Target, a 4Fe-4S ferredoxin-type domain-containing protein from Syntrophobacteraceae (possibly a single domain of it): MGATMEHTSTEIPLLRGDAGFAQEVTEGPGGDTLPLCYQCGTCTGCCPVGAVDDAFSPALIIQWIRLGLRERVLGSPKIWLCLQCHRCSFSCPQGVRFADINGTLRHMAVREGFVDAATAEKLAAVEKDLAALRCAVLERAMGKDPNTTPSTDELVREALRDLHG

Starting design, a 68-residue minibinder: QSFYELIEFVDYIHSSIHIELVKNKKFGLDEKTIEEIVKIFSVFFEAFEKNGGKIDYKEVFKKYKFKN

Predicted complex (target, then binder):
């Protein structure tokens, strides 16, 4: 028997991390880049979700992973707010691949029962539909010929109808 | 107006819609939600073109938030 590491206080639960959590994340796609993060905040600053919701921060999620806060991360709706656009990955000066890491977190959240598989599929479908809508809107805006191009309203409806049909 | 302003505008609306759907657990794009999305983009693009790309898109989006 080795030395005893007694749990001496239940009033300070935030001091307890799950050391295995970061290891599991590191083993997923892009996870080997996790230790390279030095918390500079570039990923947070370029994030399109963070531009709308100040509370959303890839850097903060990375910190939670490294602190072993499994339930805080996997139980959080934040990992589902990520658009999977990879701006953070391309912008990180250390090459941390947050978007890939976030995909691993979503997989773990489903596997460990924080989100059921049917709900995860619905979230992915909404994400895909909105990405397609973004592309269709940009194509109209950049290739616009007012005499032959359908209205914004028509293009948006057509894009959404095709994805639902 | 520059392509960067247009892209930022579209990205802001895209992110805003996504966040609202996720936070409100709207996992399907039913017809009512589609109508709201269409209205948001239509209003923004009309205003964007009419005002030379100078609108407070954050303020306009607040007025057209999805019903919770």
């Amino acid at each position: 028997m080795g030395a005893t590491m007694e749990h001496t206080s239940t009033e300070i639960p935030l001091l307890r991390g799950d050391a295995g959590f970061a290891q599991e994340v590191t083993e997923g796609p892009g996870g080997d880049t996790l230790p390279l993060c030095y918390q500079c905040g570039t990923c947070t600053g370029c994030c399109p979700v963070g531009a709308v919701d100040d509370a959303f921060s890839p850097a903060l999620i990375i910190q939670w992973i490294r602190l072993g806060l499994r339930e805080r991360v996997l139980g959080s709706p934040k990992i589902w707010l990520c658009l999977q656009c990879h701006r953070c990955s391309f912008s990180c000066p250390q090459g941390v691949r947050f978007a890939d890491i976030n995909g691993t977190l979503r997989h773990m959240a489903v596997r460990e029962g924080f989100v059921d598989a049917a709900t995860a599929e619905k979230l992915a479908a909404v994400e895909k539909d909105l990405a397609a809508l973004r592309c269709a809107v940009l194509e109209r805006a950049m290739g616009k010929d007012p005499n032959t191009t359908p209205s914004t309203d028509e293009l948006v409806r057509e894009a959404l109808r095709d994805l639902h049909g | 107006q520059s392509f960067y302003e247009l892209i930022e505008f579209v990205d802001y609306i895209h992110s805003s819609i996504h966040i609202e759907l996720v936070k409100n657990k709207k996992f399907g794009l039913d017809e009512k939600t589609i109508e709201e999305i269409v209205k948001i983009f239509s209003v923004f693009f009309e205003a964007f073109e009419k005002n030379g790309g100078k609108i407070d898109y954050k303020e306009v989006f607040k007025k057209y938030k999805f019903k919770n």

The site on the target is mostly helical. Its nonpolar residues include Val49, Val52, Leu81, Leu83, Val126, Leu130, Val137, Met142 and Val156, and among them lie the charged Asp53, Glu127, Arg134, Asp153 and Arg157. The starting binder meets this surface with its first two helices and the loop between them. All structures and effects on binding described here are computed, not measured. Mutations are always in the binder, and each step is compared with the running best, initially the starting design.

Step 1 is I7A+D11Q+I34Y+V38Y. In the first helix, Ile7 grazes target Arg134 and Leu138, and Asp11 forms salt bridges with Arg87 and Arg134. In the second, Ile34 rests on target Leu160, and Val38 on Asp153, Val156 and Arg157. With these mutations, the modelled binder appears to bind less tightly. Both tyrosines reach additional target residues, but Gln11 offers Arg134 only a hydrogen bond, and binder Glu35 loses its salt bridge to Arg157. Weaker charge pairing may outweigh the added packing, though no mutation is isolated.

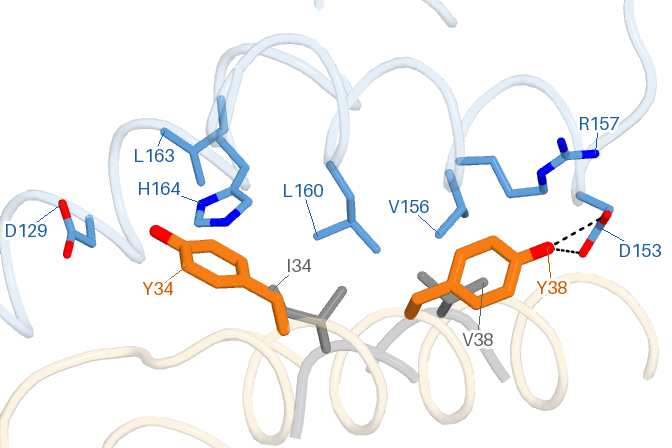
V38Y and I34Y, with old side chains in gray, new ones in orange and target residues, including Asp153, Arg157 and Leu160, in blue. Only one of the repeated predictions is pictured each time, with dashes for its possible hydrogen bonds; the text counts only contacts that most of the models share.

Step 2 is H14M+I19L+I34V+E35I. His14 lies against target Leu83, Leu130 and Arg134, Ile19 against Val49, Val52 and Leu81, and Ile34 against Leu160, while Glu35 pairs with Arg157. The predicted interface is much less stable. The variant cannot be placed reliably on the target, so its contacts are unknown and the loss cannot be traced to one mutation.

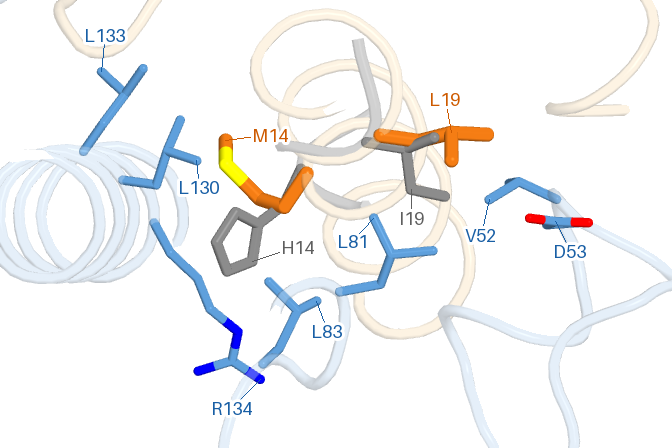
H14M and I19L, with target Val52, Leu81, Leu83, Leu130 and Arg134.

Step 3 is S42Y, at a second-helix serine that only brushes target Thr152 and Asp153. The model expects binding to fall. Tyr42 makes little contact despite its size, and binder Glu35 parts from target Arg157. The ring may disturb this end of the interface while adding nothing to it.

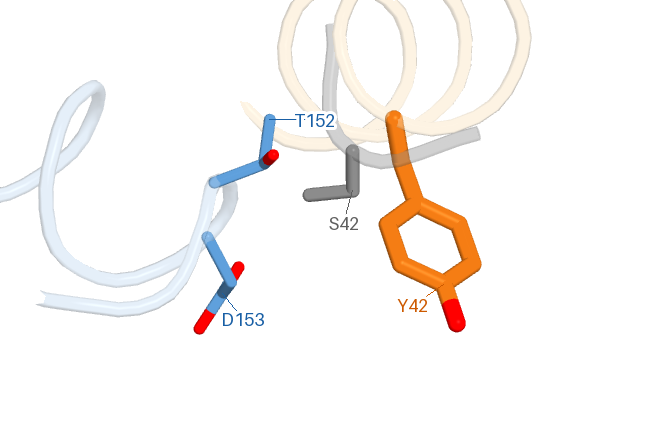
S42Y, with target Thr152 and Asp153.

Step 4 is Y12K+S16A+F41Y+E49F. Tyr12 leans on target Val52, which Ser16 just reaches; Phe41 covers Leu133 and Val137, and Glu49 skims Arg140. The binder is predicted to hold the target about as firmly, and the running best is unchanged. Lys12 moves to target Ala51, Tyr41 trades Leu133 for Val156, Ala16 stays marginal and Phe49 finds no lasting partner. The mutations may each matter little, or their effects may cancel.

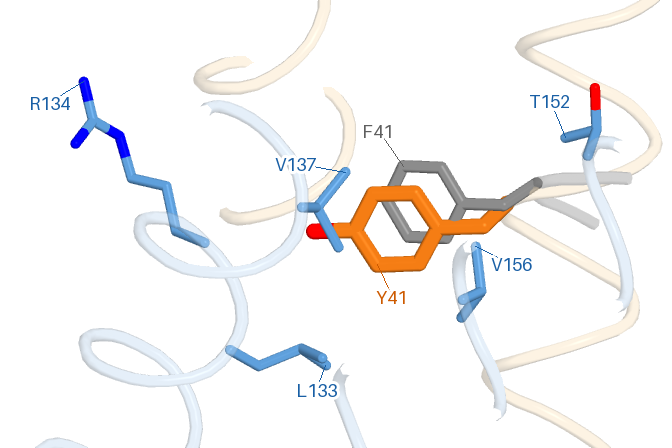
F41Y, with target Leu133, Val137 and Val156.

Step 5 is H18Y. From the first helix, His18 hydrogen-bonds to the backbone of target Trp80 and Leu81 and nestles against Leu81, Leu83, Glu127 and Leu130. The computed complex is likely looser than with the running best. Tyr18 gains a hydrogen bond to target Glu127 but loses the one to Leu81, and binder Ile19 and Val22 slip off Leu81 and Trp80, respectively. The compact imidazole probably fits this stretch of backbone better than a longer phenol.

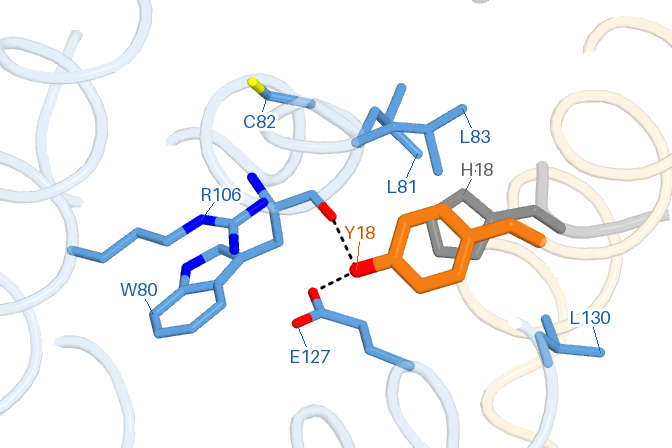
H18Y, with target Trp80, Leu81, Leu83, Glu127 and Leu130.

Step 6 is V10M, at a first-helix valine touching target Arg134 and Leu138. In the model, the binder appears to bind about as tightly, and the mutation is not kept. Met10 retains these partners and extends to target Val137. There seems to be room for a longer nonpolar side chain, but little reward for it.

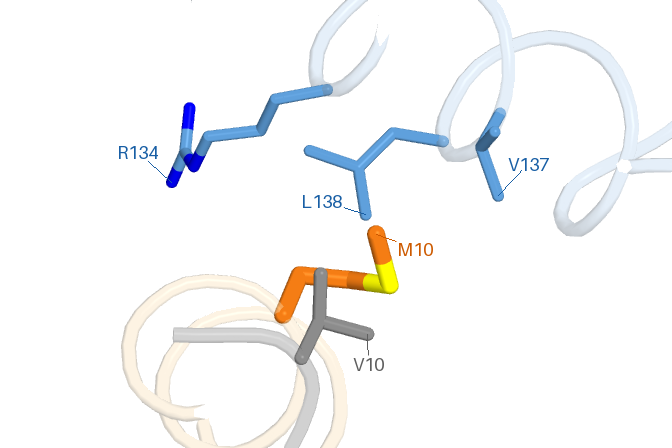
V10M, with target Arg134, Val137 and Leu138.

Step 7 is S42P, again at the serine beside target Thr152 and Asp153. The predicted interface is less stable. Pro42 has no persistent partner, binder Val38 leaves target Val156, and the salt bridge from Glu35 to Arg157 opens. Proline lacks the amide hydrogen a helix needs and may distort this one. Like tyrosine, it also removes a small hydroxyl group from beside the target aspartate.

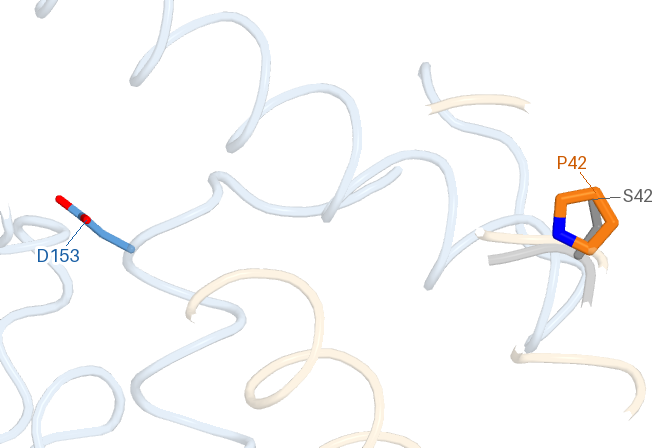
S42P, with target Asp153.

Step 8 is F3L+I7V+S15A+L21E, all in the first helix. Phe3 sits on target Met142, Ile7 grazes Arg134 and Leu138, Ser15 hydrogen-bonds to the Pro48 backbone and touches Val52, and Leu21 meets Val126. The model expects binding to fall. Leu3 and Val7 make only glancing contact, Ala15 rests on target Pro48 and Val49 without the hydrogen bond, and Glu21 puts a charge beside nonpolar Val126. Any of these could contribute.

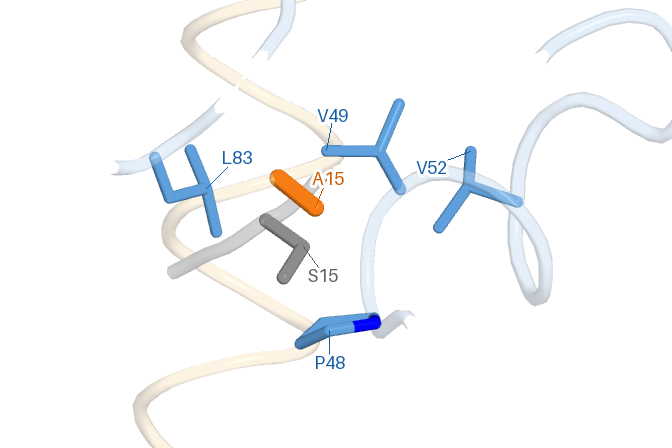
S15A, with target Pro48, Val49 and Val52.

Step 9 is F3K, replacing the ring that lies on target Met142 near the binder's N-terminus. The binder is predicted to hold the target much more firmly, and this variant becomes the running best. Lys3 itself has no stable contact. Farther away, binder Leu29 in the loop forms backbone hydrogen bonds with target Leu163 and Gly165, while the salt bridge from Glu35 to Arg157 is lost. Lysine may suit an exposed helix end or let the binder settle differently, but the contacts do not clearly explain so large a gain.

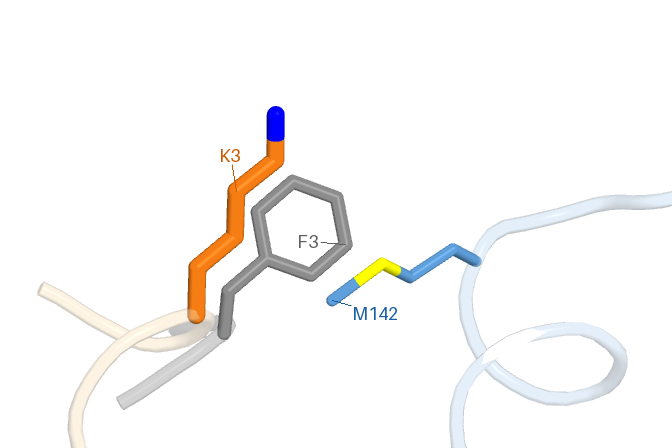
F3K, with target Met142.

Step 10 is F41Y alone, at the second-helix ring covering target Leu133 and Val137. The computed complex is likely looser than with the running best. Tyr41 keeps both partners and adds target Val156, but in the first helix Val10 leaves target Arg134 and His18 leaves Leu130. The added hydroxyl may shift the binder at some cost in this background, although the same mutation was part of a neutral combination in step 4.

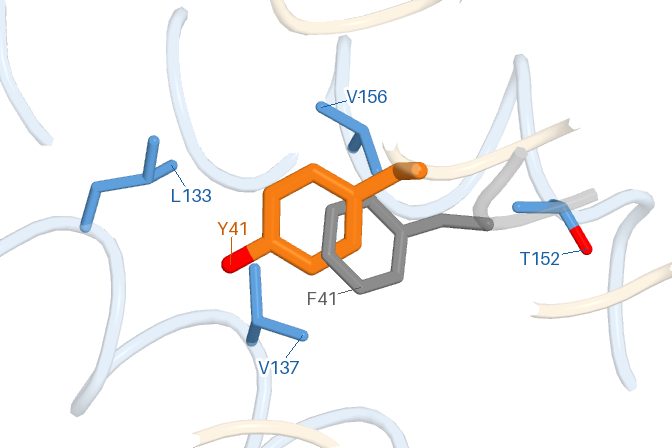
F41Y, with target Leu133, Val137 and Val156.

Step 11 is H14E, at the histidine set among target Leu83, Leu130 and Arg134. The modelled binder appears to bind much less tightly. This is despite Glu14 keeping those neighbors, forming a salt bridge with Arg134 and hydrogen-bonding to the target backbone at Ala131. Burying a carboxylate between leucines probably costs more than the new bonds return, and binder Ile19 also comes away from target Leu81.

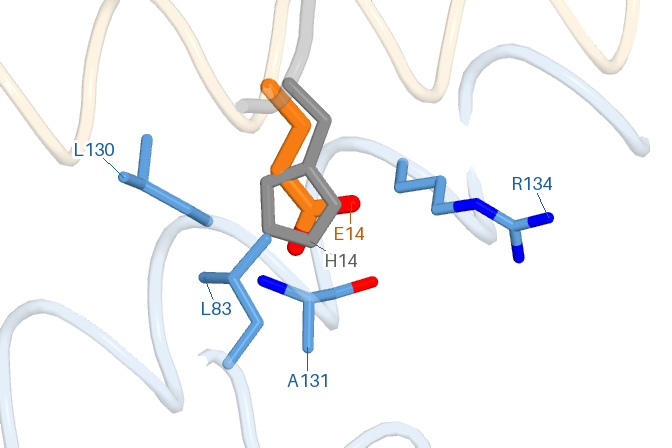
H14E, with target Leu83, Leu130, Ala131 and Arg134.

Step 12 is S15A alone, at the serine that bonds to the backbone of target Pro48 and touches Val52. The predicted interface is less stable. Ala15 lies against target Pro48 and Val49, while binder Leu29 loses its hold on Leu163. Alanine generally favors helices, but here that apparently does not make up for the missing hydrogen bond.

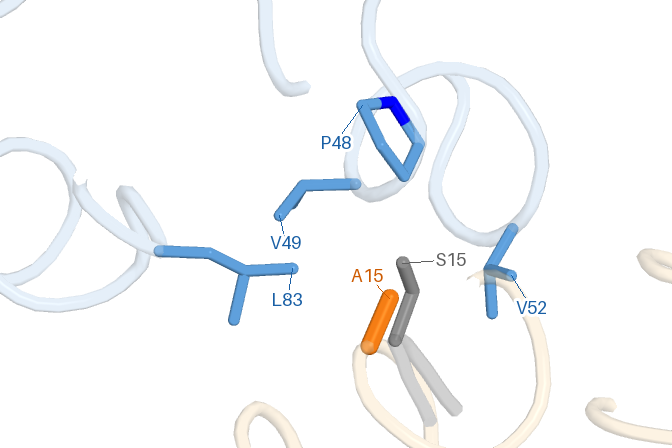
S15A, with target Pro48, Val49 and Val52.

Step 13 is V38I. In the running best, Val38 contacts target Thr152, Asp153 and Val156. The model expects binding to hold roughly level, and valine stays. Ile38 exchanges target Thr152 for Arg157, suggesting that either branched side chain fills this spot adequately.

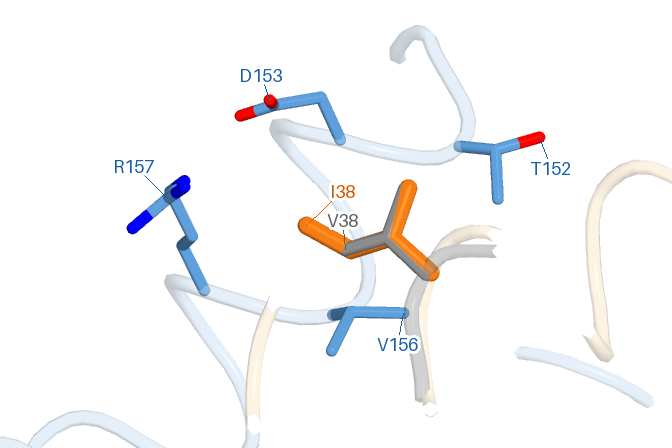
V38I, with target Thr152, Asp153, Val156 and Arg157.

Step 14 is Y12F+I17T+I19T+I34V. Tyr12 touches target Val52, Ile17 lies on Leu130, Ile19 meets Val49, Val52 and Leu81, and Ile34 now reaches Arg157 and His164. The binder is predicted to hold the target far less firmly. No dependable binding arrangement emerges. Putting polar threonines on the nonpolar face of the first helix is a plausible cause, but their effect is not separated from the other mutations.

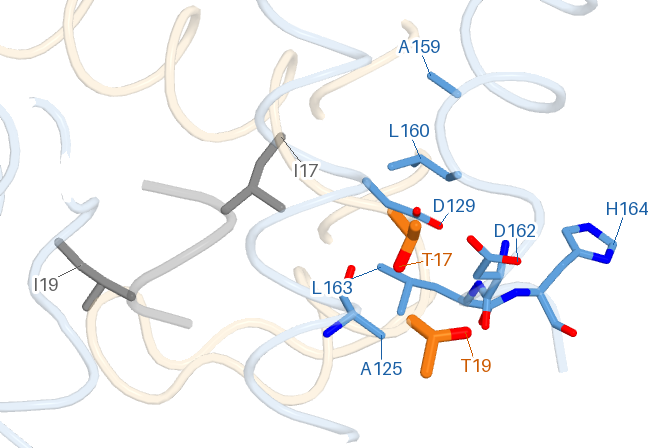
I19T and I17T, with the variant overlaid on the earlier design's pose and target Asp129, Leu160, Leu163 and His164 drawn.

Step 15 is Y12A+L21V+I34K+F41Y. Tyr12 rests on target Val52, Leu21 on Val126, Ile34 on Arg157 and His164, and Phe41 on Leu133 and Val137. The computed complex is likely tighter than with the running best, and all these mutations are carried forward with F3K. Ala12 scarcely reaches target Val52, Val21 spans Val126 and Leu130, Lys34 lies along Leu160, and Tyr41 covers Val137 and Val156. Smaller side chains on the first helix may let it seat better. Since F41Y alone was unfavorable, the gain presumably comes from the other mutations or from the combination.

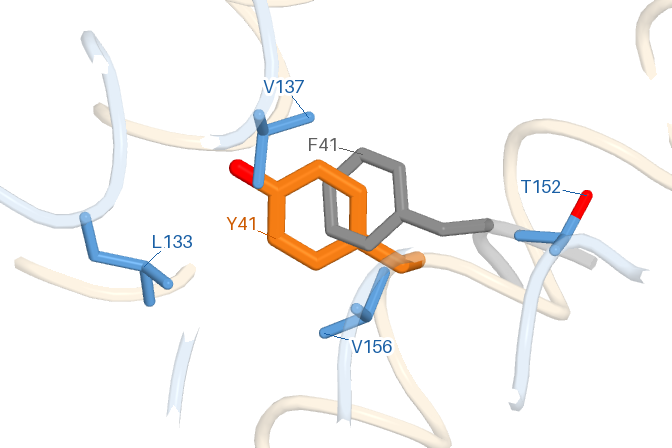
F41Y, with target Leu133, Val137, Thr152 and Val156.

Step 16 is K3R+D11N+H18E+E35M. In the new running best, Lys3 touches target Met142, Asp11 pairs with Arg134, His18 bonds to the backbone of Trp80 and Leu81, and Glu35 again pairs with Arg157. The modelled binder appears to bind much less tightly. Arg3 stays on target Met142, but Asn11 reduces a salt bridge to a hydrogen bond and Met35 has no steady partner. Glu18 gives up the backbone bonds and sits near the like charge of target Glu127. Repulsion and lost polar pairing probably add up, in unknown proportions.

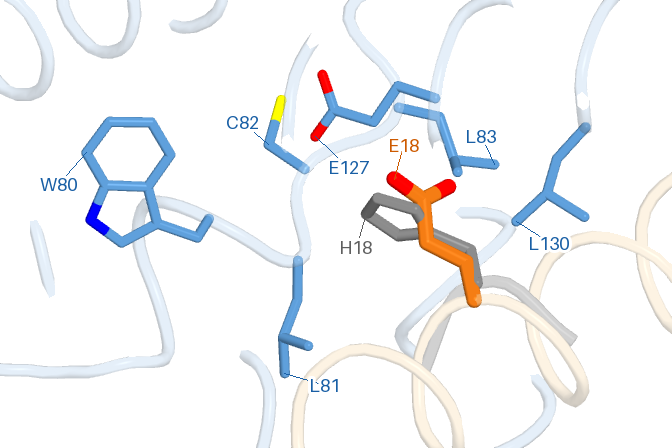
H18E, with target Trp80, Leu81 and Glu127.

Step 17 repeats V38I, with Val38 now against target Asp153, Val156 and Arg157. The predicted interface is about as stable as before, and valine is again retained. Ile38 also reaches target Leu160, but as in step 13 the extra carbon seems to bring no benefit.

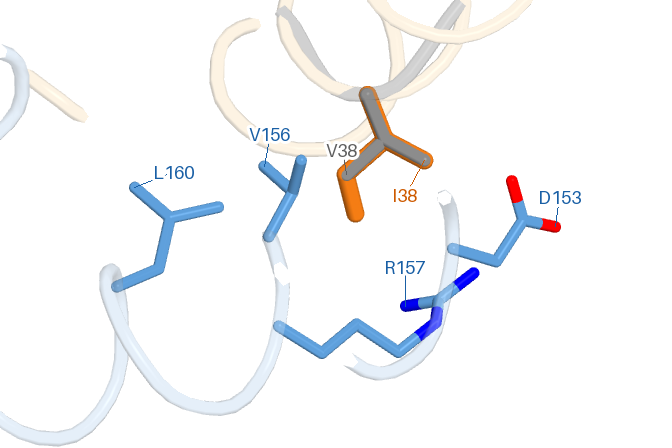
V38I, with target Asp153, Val156, Arg157 and Leu160.

Step 18 is S15M. Ser15 still bonds to the backbone of target Pro48 and now touches Val49. The model expects binding to fall. Met15 spreads over target Pro48, Val52 and Leu83, while binder His14 loses Leu83 and His18 loses its bond to Trp80. Like alanine, methionine cannot replace the serine's hydrogen bond, and its bulk may also crowd the histidines.

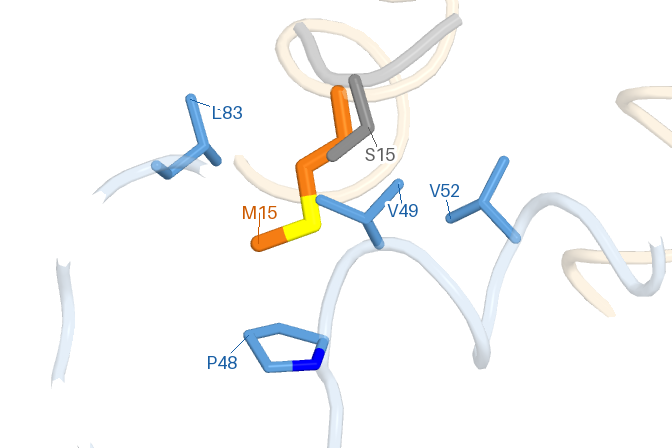
S15M, with target Pro48, Val49, Val52 and Leu83.

Step 19 is I19F, at the isoleucine now lying against target Val49 and Asp53. The binder is predicted to hold the target much less firmly. Phe19 contacts target Val52, Asp53 and Leu81, but binder Lys23 loses its salt bridge to Asp53, and Lys58 in the third helix leaves Val52. The ring is probably the wrong shape here. The poor combinations containing I19L and I19T are consistent with a preference for isoleucine, without proving it.

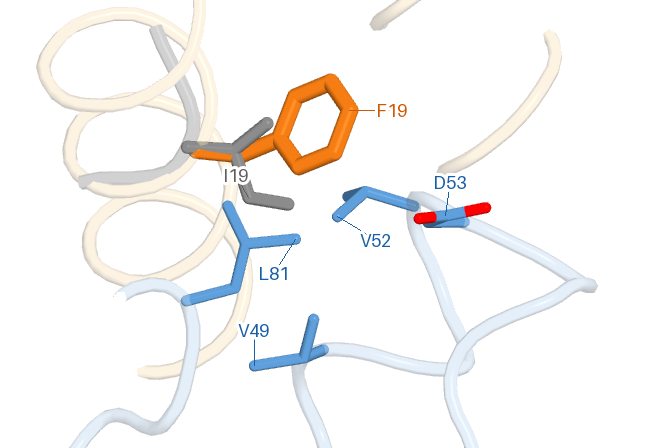
I19F, with target Val49, Val52, Asp53 and Leu81.

The best design overall is that of step 15, F3K+Y12A+L21V+I34K+F41Y relative to the start. It is predicted to bind much more tightly than the starting design, and its interface is modelled with confidence.

Final design: QSKYELIEFVDAIHSSIHIEVVKNKKFGLDEKTKEEIVKIYSVFFEAFEKNGGKIDYKEVFKKYKFKN

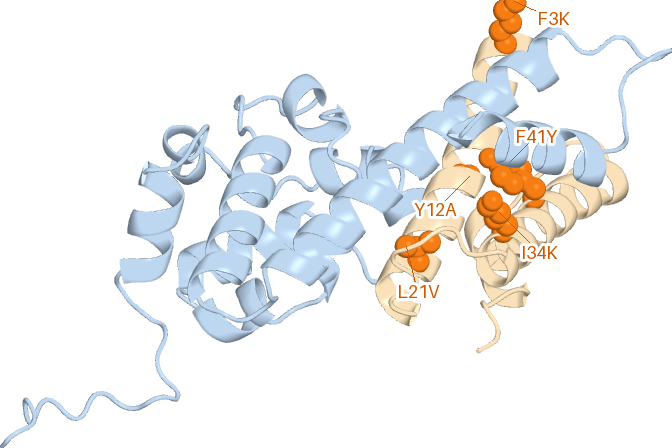
The final complex, with the target in pale blue, the binder in pale orange and the side chains that differ from the start as orange spheres.

Against this target, the predictions favor a closely fitted center on the binder's first helix. His14 sits among target Leu83, Leu130 and Arg134, Ser15 bonds to the Pro48 backbone, His18 bonds to the backbone of Trp80 and Leu81, and Ile19 lies by Val49. Every single mutation tried at these positions lowers predicted binding, even when it adds contacts. Around them, the best design keeps nonpolar side chains at binder positions 17, 21, 22 and 27, and salt bridges from binder Asp11, Lys23 and Glu35 to target Arg134, Asp53 and Arg157, respectively, though none of these is tested alone.

The predictions also favor lysine over phenylalanine at binder position 3 and serine at 42, and they tolerate valine or methionine at 10 and valine or isoleucine at 38. Ala12, Val21, Lys34 and Tyr41 are supported only as a set. They argue against acidic side chains at 14 and, less directly, 18, against losing the hydroxyl at 15, against larger rings at 18, 19 and 42, and against proline at 42 in the second helix.